# Reshaping a minibinder against harbor seal leptin

The starting design is a helical minibinder of 84 residues: PRVPFNAGSLEDDNPERREHYLRIQLHLAEAAGDRAQVALAEYLLRNPGDPARILQAIYDFFRREGRPEGERQVREALEELARR

Its target is leptin from the harbor seal, Phoca vitulina: VPIQRVQDDTKTLIKTIITRINDISPPQGVCSRPRVAGLDFIPRVQSVRTLSGMDQILATYQQILTSLQSRSVVQIANDLANLRALLRLLASAKSCPVPRARGSDTIKGLGNVLRASVHSAEVVALSRLKAALQDMLRQLDRNPGC

Folding the sequences together gives this model.
Amino acid sequence: VPIQRVQDDTKTLIKTIITRINDISPPQGVCSRPRVAGLDFIPRVQSVRTLSGMDQILATYQQILTSLQSRSVVQIANDLANLRALLRLLASAKSCPVPRARGSDTIKGLGNVLRASVHSAEVVALSRLKAALQDMLRQLDRNPGC
Amino acid sequence: PRVPFNAGSLEDDNPERREHYLRIQLHLAEAAGDRAQVALAEYLLRNPGDPARILQAIYDFFRREGRPEGERQVREALEELARR
Repeated sequence: VPIQRVQDDTKTLIKTIITRINDISPPQGVCSRPRVAGLDFIPRVQSVRTLSGMDQILATYQQILTSLQSRSVVQIANDLANLRALLRLLASAKSCPVPRARGSDTIKGLGNVLRASVHSAEVVALSRLKAALQDMLRQLDRNPGC
Repeated sequence: PRVPFNAGSLEDDNPERREHYLRIQLHLAEAAGDRAQVALAEYLLRNPGDPARILQAIYDFFRREGRPEGERQVREALEELARR
């Protein structure tokens, strides 16, 4: 399979996910007031220069969104699964080492926190995921490392 | 060496998104060397249809092939679609 085609489809999927986030959570952020206390387990946006780092961040979001048990984010979680598979395919094309999956044992106490603040967790997670995806779009054009 | 099949993305009402998801599945099946799943994805790309028809074809494929994880995922997607 031509790797450029895989990269193009990866970027298109990222754009689709961003569109879905915008449809669920319009960015009306002048008075955005989700409480962020207790939500530090949701990754903050940082520039990620490696395919493995992108995959790890997306694994965390996939776990968070699945744990919300919200009908509105099911399609996003499914799209993240596809995105992670494409990123691993891109990594394989560069002969990168295959990392172990580590999703569920990374976030202690997730169920208890989400039970207490599901709405805030959803709003913060989607906002931060969108920013991470926008950065990943930029980084994919810069030939990220392993 | 199985590639997870994400049937939930094929519930999308937008036919361009469904087609794009099928192309993604084609990439993953090709990388895994899964000739039967490659043939399925190519068939579905040539024969566009609504989500229920696509998902039913994939369900029948996974049943014929004896792929219970894929069968389960597609059944869940069909059930989710029926709730709409």

The binder's second helix lies across two helical stretches of leptin, near the target's Asp9, Leu13, Asn82 and Leu86. An early loop and the first helix reach leptin's Gln75, Asn78 and Asp79. All structures and binding changes here are a computational model's predictions, not experimental observations.

Each trial mutates the baseline, the best design so far. Residues belong to the binder unless assigned to leptin or the target.

## 1. What do p.Asp12Glu, p.Arg17Tyr and p.Glu80Tyr do?

Asp12 and Glu80 form salt bridges with leptin's Arg20 and Arg71, respectively, while Arg17 rests on target Thr16, near target Arg20. Predicted affinity decreases sharply. Glu12 keeps its bridge and Tyr17 still meets target Thr16, but Tyr80 only leans on target Arg71. Losing that charge pair may matter, although Glu11 forms a replacement.

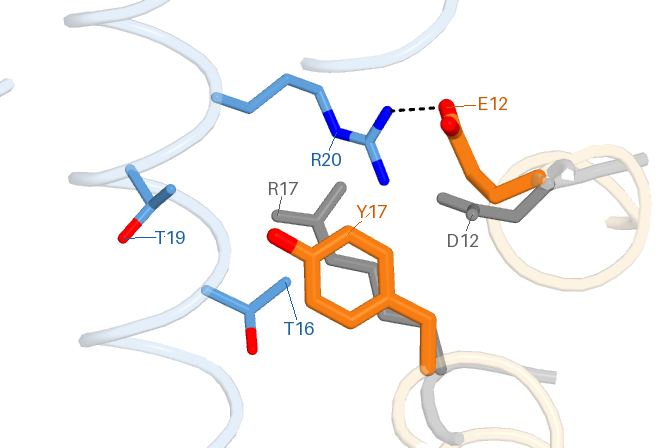
The p.Arg17Tyr and p.Asp12Glu sites, with old side chains gray, new ones orange, and leptin's Thr16, Thr19 and Arg20 blue. Only one of the repeated predictions is pictured each time, with dashes for its possible hydrogen bonds; the text counts only contacts that most of the models share.

## 2. How do p.Arg17Trp, p.Glu80Tyr and p.Arg83Gln fare?

Arg17 touches target Thr16, and Glu80 pairs with target Arg71, which also lies near Arg83. The variant is predicted to bind worse. Trp17 spans leptin's Thr16 and Thr19, Gln83 has no stable contact, and Tyr80 again trades a salt bridge for packing. Removing like-charge neighbors apparently does not offset the other changes.

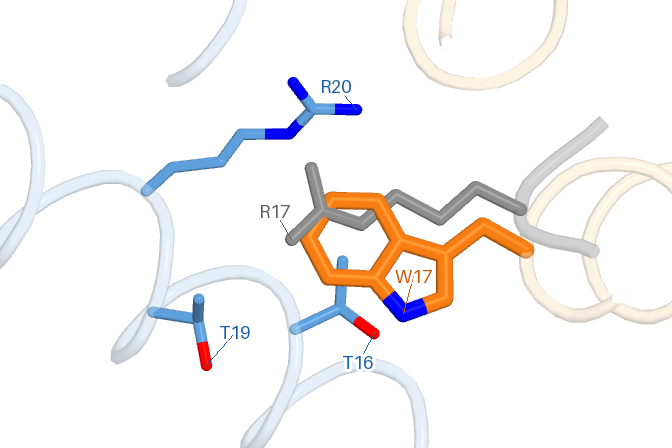
The p.Arg17Trp site beside leptin's Thr16, Thr19 and Arg20.

## 3. What follows from p.Asn6Thr, p.Glu30Phe and p.Ala31Met?

Asn6 hydrogen-bonds to the backbone of target Asn78, while Glu30 and Ala31 touch leptin's Val1 and Leu89. The set is predicted to be deleterious. Thr6 bonds to target Asn82 instead, and Phe30 and Met31 find no new partners, so their hydrophobic bulk may add little.

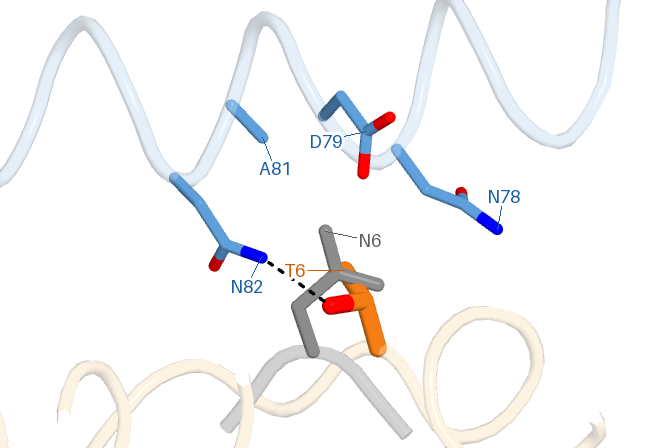
The p.Asn6Thr site with leptin's Asn78, Asp79, Ala81 and Asn82.

## 4. What happens with p.Arg23Asn, p.His27Lys and p.Arg83Asn?

His27 nestles against leptin's Arg5, Val6 and Asp9, hydrogen-bonding to the last, and both binder arginines sit near positive target residues. Predicted affinity decreases greatly. Lys27 forms a salt bridge with target Asp9, but the asparagines make no lasting contact and the binder shifts. A flexible charge may be a poor substitute for the histidine ring.

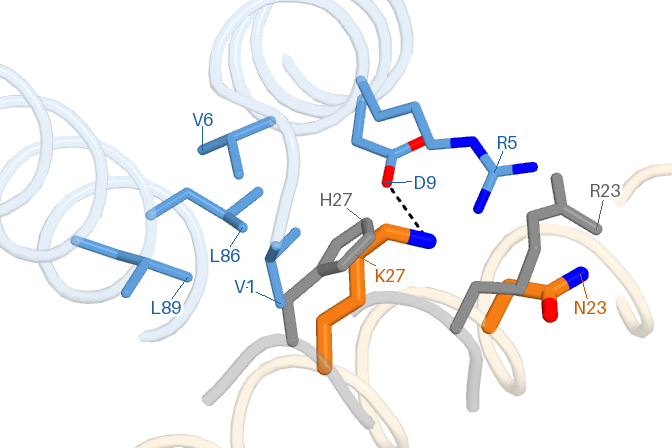
The p.His27Lys and p.Arg23Asn sites facing leptin's Val1, Arg5, Val6 and Asp9.

## 5. What is the effect of p.Asn6Asp and p.Gly70Ala?

Asn6 engages target Asn78, and Gly70 has no regular partner on leptin. The pair is predicted to be beneficial and enters the baseline. Asp6 hydrogen-bonds to leptin's Gln75, Asn78 and Asn82. These amides suit a carboxylate, plausibly outweighing repulsion from target Asp79. Ala70 may also steady its helix, so neither mutation earns sole credit.

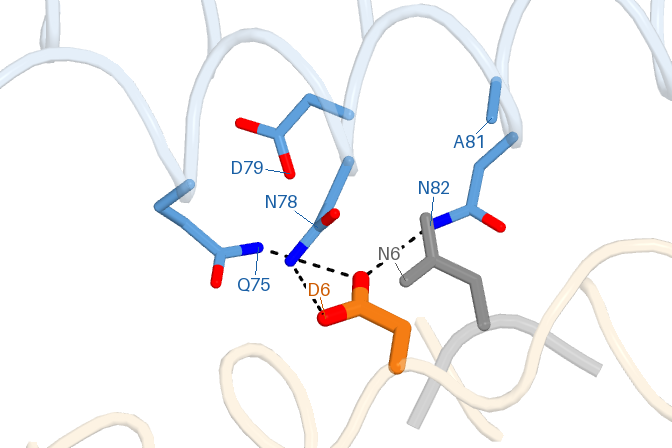
The p.Asn6Asp site among leptin's Gln75, Asn78, Asp79 and Asn82.

## 6. How does the binder respond to p.Asp6Arg and p.Tyr21Asn?

Asp6 holds leptin's amide cluster, while Tyr21 now only grazes target Asn82. The design is predicted to bind far worse. Arg6 reaches leptin's Ala81 and Asn82, Asn21 makes only faint contacts, and the binder moves. Reversing one charge and removing a ring probably leave the patch poorly matched.

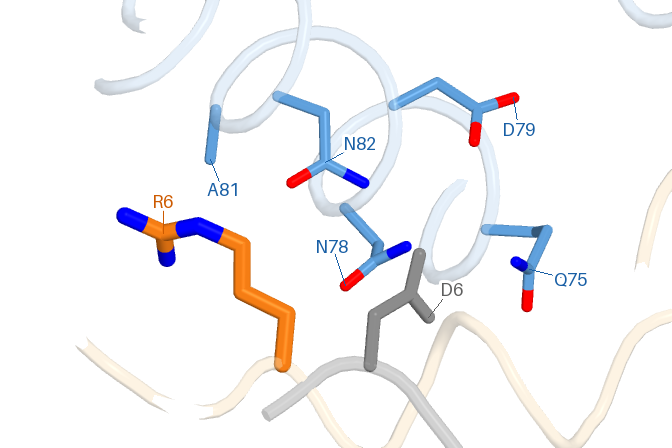
The p.Asp6Arg site near leptin's Gln75, Asn78, Ala81 and Asn82.

## 7. What comes of p.Gly8Leu, p.Tyr21Gln and p.Arg23Asn?

Gly8 and Tyr21 brush leptin's Gln75 and Asn82, and Arg23 now pairs with target Asp9. The combination is predicted to be strongly deleterious. Gln21 bonds to target Asp79, but Leu8 and Asn23 find no steady partner. The binder shifts and Asp6 loses its bonds to leptin's Gln75 and Asn78, which likely compounds the missing salt bridge.

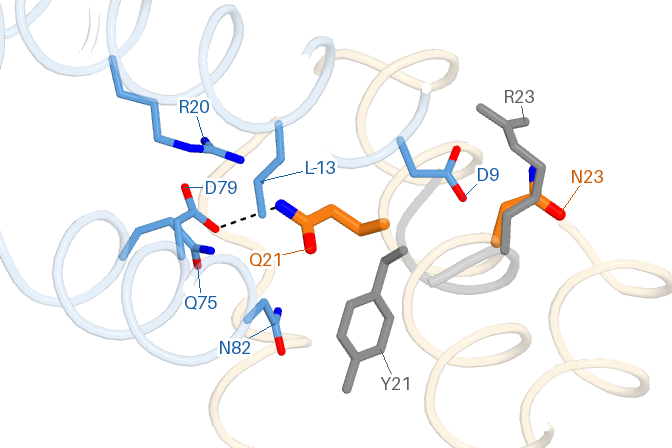
The p.Tyr21Gln and p.Arg23Asn sites with leptin's Asp9, Asp79 and Asn82.

## 8. What do p.Asp6Asn and p.His20Asn change?

Asp6 bonds to the amide cluster, and His20 covers leptin's Asp9, Thr12 and Leu13. Predicted affinity decreases. Asn6 turns its hydrogen bonding to target Asp79, while Asn20 keeps a bond to target Asp9 but leaves target Leu13. Either the altered polar network or the thinner packing could be responsible.

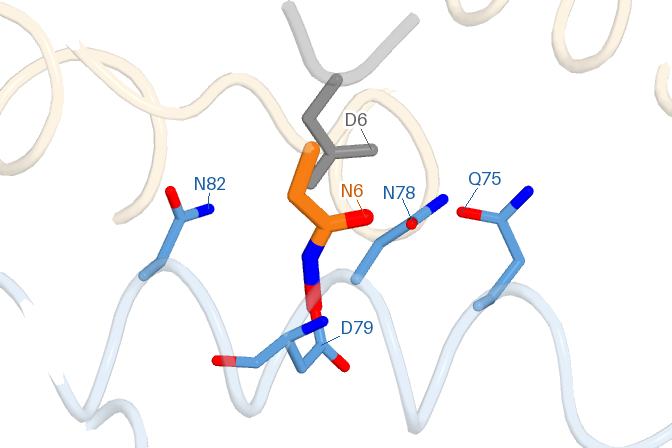
The p.Asp6Asn site beside leptin's Gln75, Asn78, Asp79 and Asn82.

## 9. Where do p.His20Leu, p.Tyr21Met and p.Ala29Ser lead?

His20 hydrogen-bonds to target Asp9, Tyr21 skims target Asn82, and Ala29 has no stable contact. The variant is predicted to bind slightly better and becomes the baseline. Leu20 lies against leptin's Asp9, Thr12 and Leu13, Met21 settles on target Asn82, and Ser29 stays unengaged. Arg2 also reaches leptin's Ala81 and Asn82. Nonpolar packing seems able to replace the histidine's hydrogen bonds.

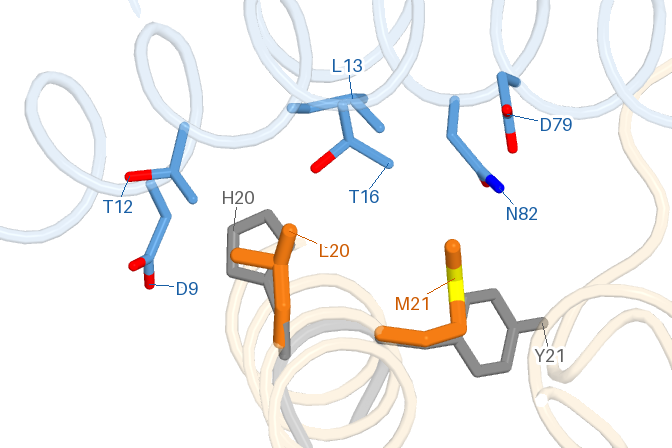
The p.His20Leu and p.Tyr21Met sites with leptin's Asp9, Thr12, Leu13 and Asn82.

## 10. How do p.Met21Lys, p.Ile24His and p.His27Leu fare?

Met21 touches target Asn82, Ile24 sits on leptin's Leu13 and Leu86, and His27 bonds to target Asp9. Predicted affinity decreases steeply. The model cannot place this binder reliably, so its contacts are unknown. Putting polar groups near leptin's leucines while removing His27's hydrogen bond is a plausible cause.

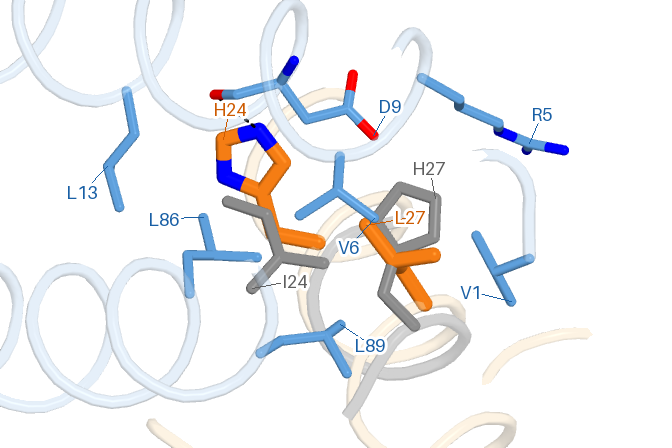
The p.His27Leu and p.Ile24His sites with leptin's Val6, Asp9, Leu13 and Leu86.

## 11. What happens with p.Asp6Tyr, p.Gly8Leu and p.Leu20Met?

Asp6 bonds to leptin's Gln75 and Asn82, Gly8 grazes target Gln75, and Leu20 covers leptin's Asp9, Thr12 and Leu13. The result is inferior by the computed score. Met20 trades target Asp9 for target Thr16, and neither Tyr6 nor Leu8 holds a contact. Losing the aspartate's hydrogen bonds probably contributes.

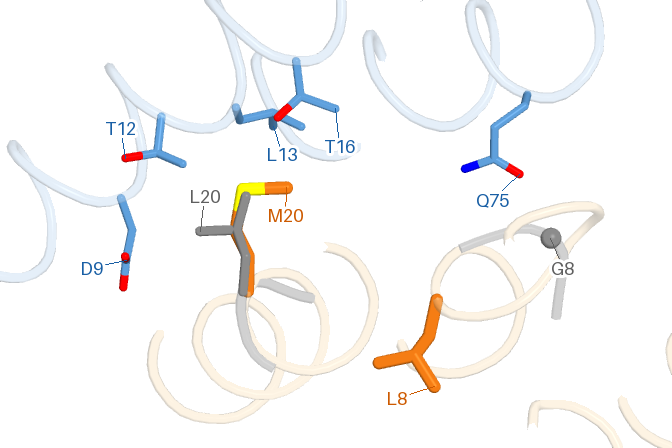
The p.Leu20Met and p.Gly8Leu sites near leptin's Thr12, Leu13, Thr16 and Gln75.

## 12. What is the effect of p.Gln37Ala and p.Leu40Phe?

Gln37 and Leu40 lie in the third helix, without steady contact with leptin. The pair is predicted to be deleterious. Their replacements also stay off the target, while Ile24 takes over from Met21 against target Asn82. The contacts offer no clear explanation.

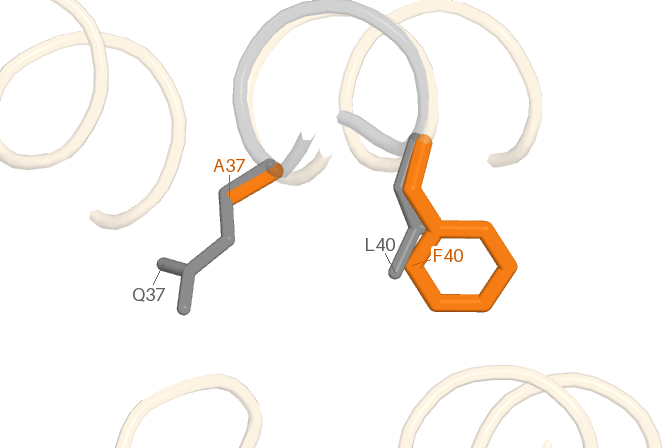
The p.Gln37Ala and p.Leu40Phe sites, with no leptin residue close enough to draw.

## 13. What do p.Val38Ala and p.Leu40Phe do?

Neither Val38 nor Leu40 engages leptin. This design is predicted to bind much worse. Ala38 and Phe40 remain out of contact, and Arg2 lets go of leptin's Ala81 and Asn82. Disturbed packing within the binder is possible, though the interface cannot establish it.

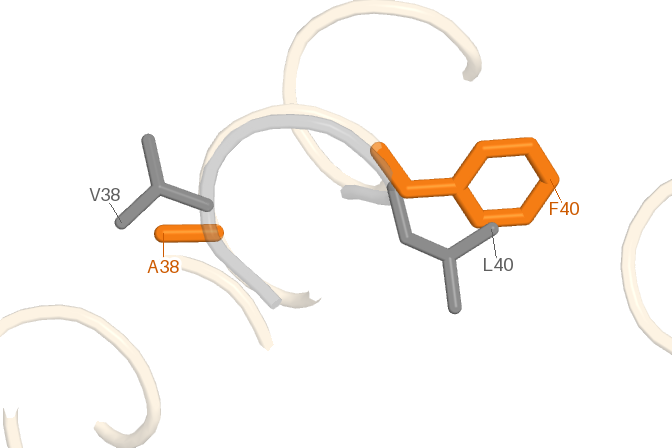
The p.Val38Ala and p.Leu40Phe sites, too far from leptin for its residues to appear.

## 14. What follows from p.Ser9Ala, p.Met21Tyr and p.Leu40Phe?

Ser9 bonds to target Gln75 through backbone and side chain, Met21 meets target Asn82, and Leu40 is off the interface. Predicted affinity decreases. Ala9 keeps the backbone bond, while Tyr21 touches target Leu13 and bonds to leptin's Arg20 and Asp79. Phe40, now common to three setbacks, is a suspect but is never tested alone.

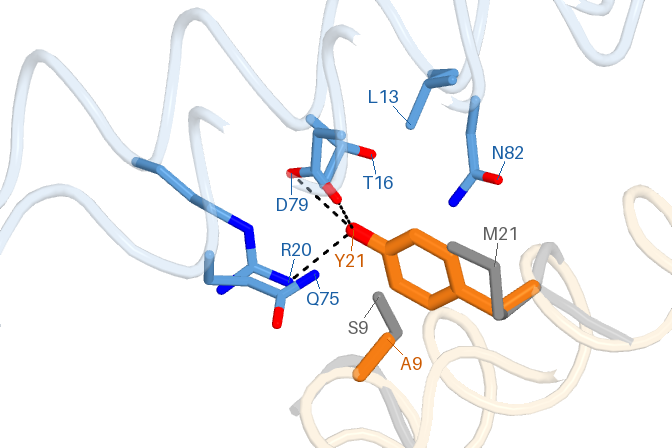
The p.Met21Tyr and p.Ser9Ala sites with leptin's Leu13, Arg20, Gln75 and Asp79.

## 15. How does the binder respond to p.Asp6Asn and p.Gln37Lys?

Asp6 bonds to leptin's Gln75 and Asn82, whereas Gln37 has no target partner. The variant is predicted to bind worse. Asn6 rests on target Asn82 without those bonds, and Lys37 stays clear of leptin. Together with trial 8, this suggests that the amide cluster prefers a carboxylate to another amide.

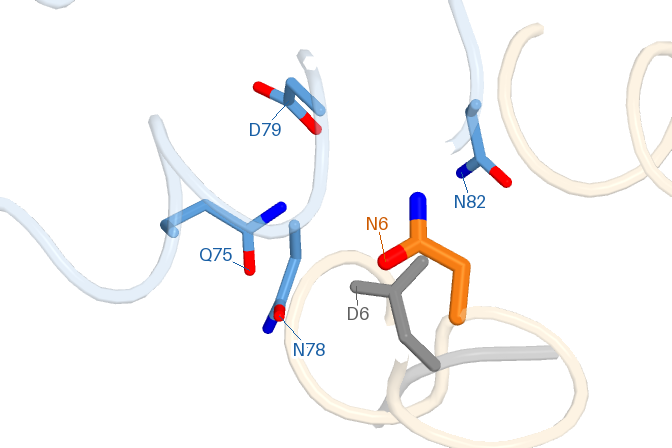
The p.Asp6Asn site facing leptin's Gln75, Asn78, Asp79 and Asn82.

## 16. What comes of p.Ser9Ala and p.Gln25Leu?

Ser9 hydrogen-bonds to target Gln75, and Gln25 to target Asn82. Together the mutations are predicted to be deleterious. Ala9 retains its backbone bond, but Leu25 makes no lasting contact. Leucine's side chain cannot replace glutamine's hydrogen bond, which may account for the loss.

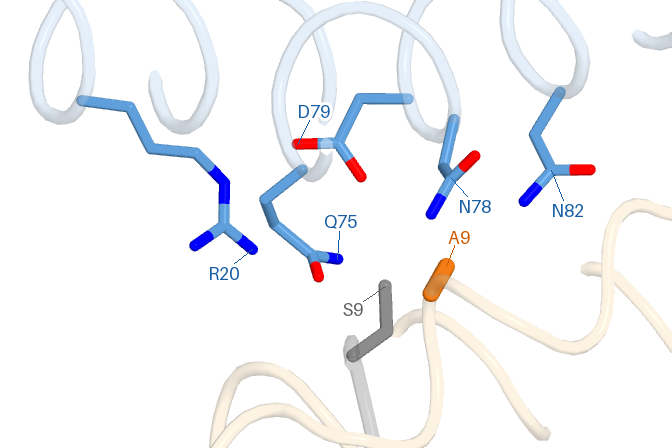
The p.Ser9Ala site near leptin's Arg20, Gln75, Asp79 and Asn82.

## 17. What do p.Ser9Asn and p.Leu28Thr change?

Ser9 bonds to target Gln75, and Leu28 presses against leptin's Ala85 and Leu86. The design is far inferior by the computed score. Asn9 keeps only a side-chain bond to target Gln75, while Thr28 scarcely reaches leptin's Ala85 and Leu89. Threonine is probably too short and polar for this hydrophobic patch.

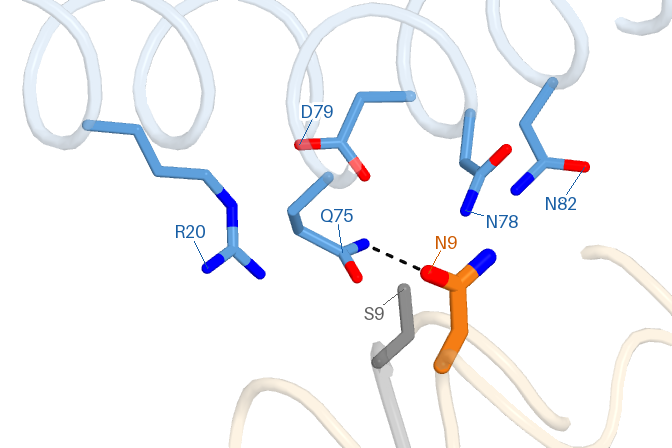
The p.Ser9Asn site beside leptin's Arg20, Gln75, Asn78 and Asp79.

## 18. Where do p.Ser9Ala, p.Arg53Ala and p.Val74Ala lead?

Ser9 bonds to target Gln75, while the binder's Arg53 and Val74 lack steady target contacts. Predicted affinity increases, and all three mutations join the baseline. Ala9 keeps the backbone bond, Asp6 regains target Asn78, and Met21 meets target Leu13, although Arg2 loses its contacts. Because Ala9 also appears in two inferior variants, Ala53 and Ala74 may help indirectly from outside the interface.

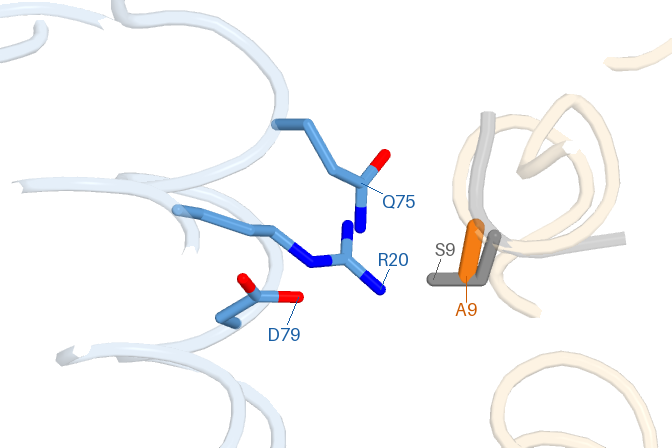
The p.Ser9Ala site with leptin's Arg20, Gln75 and Asp79.

## 19. What happens with p.Leu20Lys and p.Leu28Met?

Leu20 touches leptin's Asp9 and Thr12, and Leu28 its Ala85 and Leu86. The pair is predicted to be roughly neutral, so the baseline stays. Lys20 keeps target Thr12, while Met28 lies against leptin's Asn82 and Leu86. Their long side chains may preserve enough of the leucines' packing.

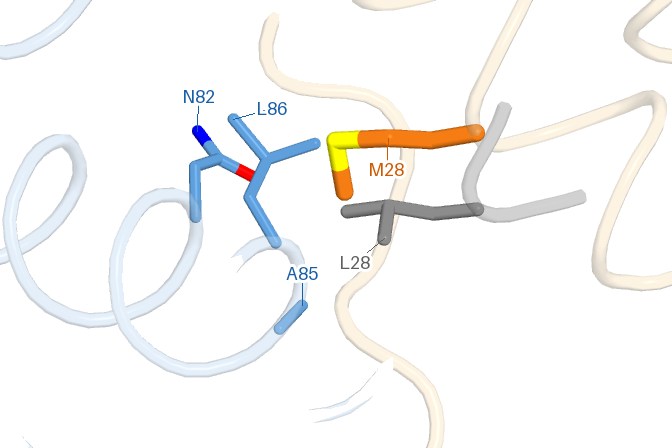
The p.Leu28Met site against leptin's Asn82, Ala85 and Leu86.

## Which design comes out best?

The best design is the one from trial 18: PRVPFDAGALEDDNPERRELMLRIQLHLSEAAGDRAQVALAEYLLRNPGDPAAILQAIYDFFRREGRPEAERQAREALEELARR

It carries p.Asn6Asp, p.Ser9Ala, p.His20Leu, p.Tyr21Met, p.Ala29Ser, p.Arg53Ala, p.Gly70Ala and p.Val74Ala. It is predicted to bind far better than the start, with a confidently modelled interface.

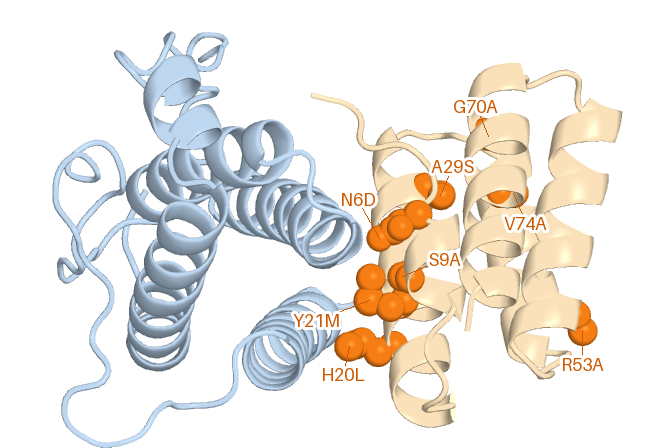
The final complex, with leptin pale blue, the binder pale orange, and side chains that differ from the start as orange spheres.

## What does leptin want from a binder?

Because the mutations come in groups, each positional preference is an inference. The predictions favor a helix with a hydrophobic middle: Met21, Ile24, Leu28 and Ala31 over leptin's Leu13, Ala85, Leu86 and Leu89. Position 20 accepts leucine against leptin's Asp9 and Thr12, and position 28 appears to need a sizeable nonpolar side chain, such as leucine or methionine.

Around that middle, they favor specific polar partners. Asp6 serves leptin's Gln75, Asn78 and Asn82, Gln25 bonds to target Asn82, and a small residue at position 9 offers its backbone to target Gln75. Arg23 and His27 hold target Asp9, while Asp12 pairs with target Arg20.

The predictions disfavor combinations that replace Asp6, Arg23, Gln25 or His27, put histidine at 24 or threonine at 28, or introduce Leu8, Phe40 or Tyr80. Positions away from leptin deserve care too, since changes there alone can lower predicted affinity sharply.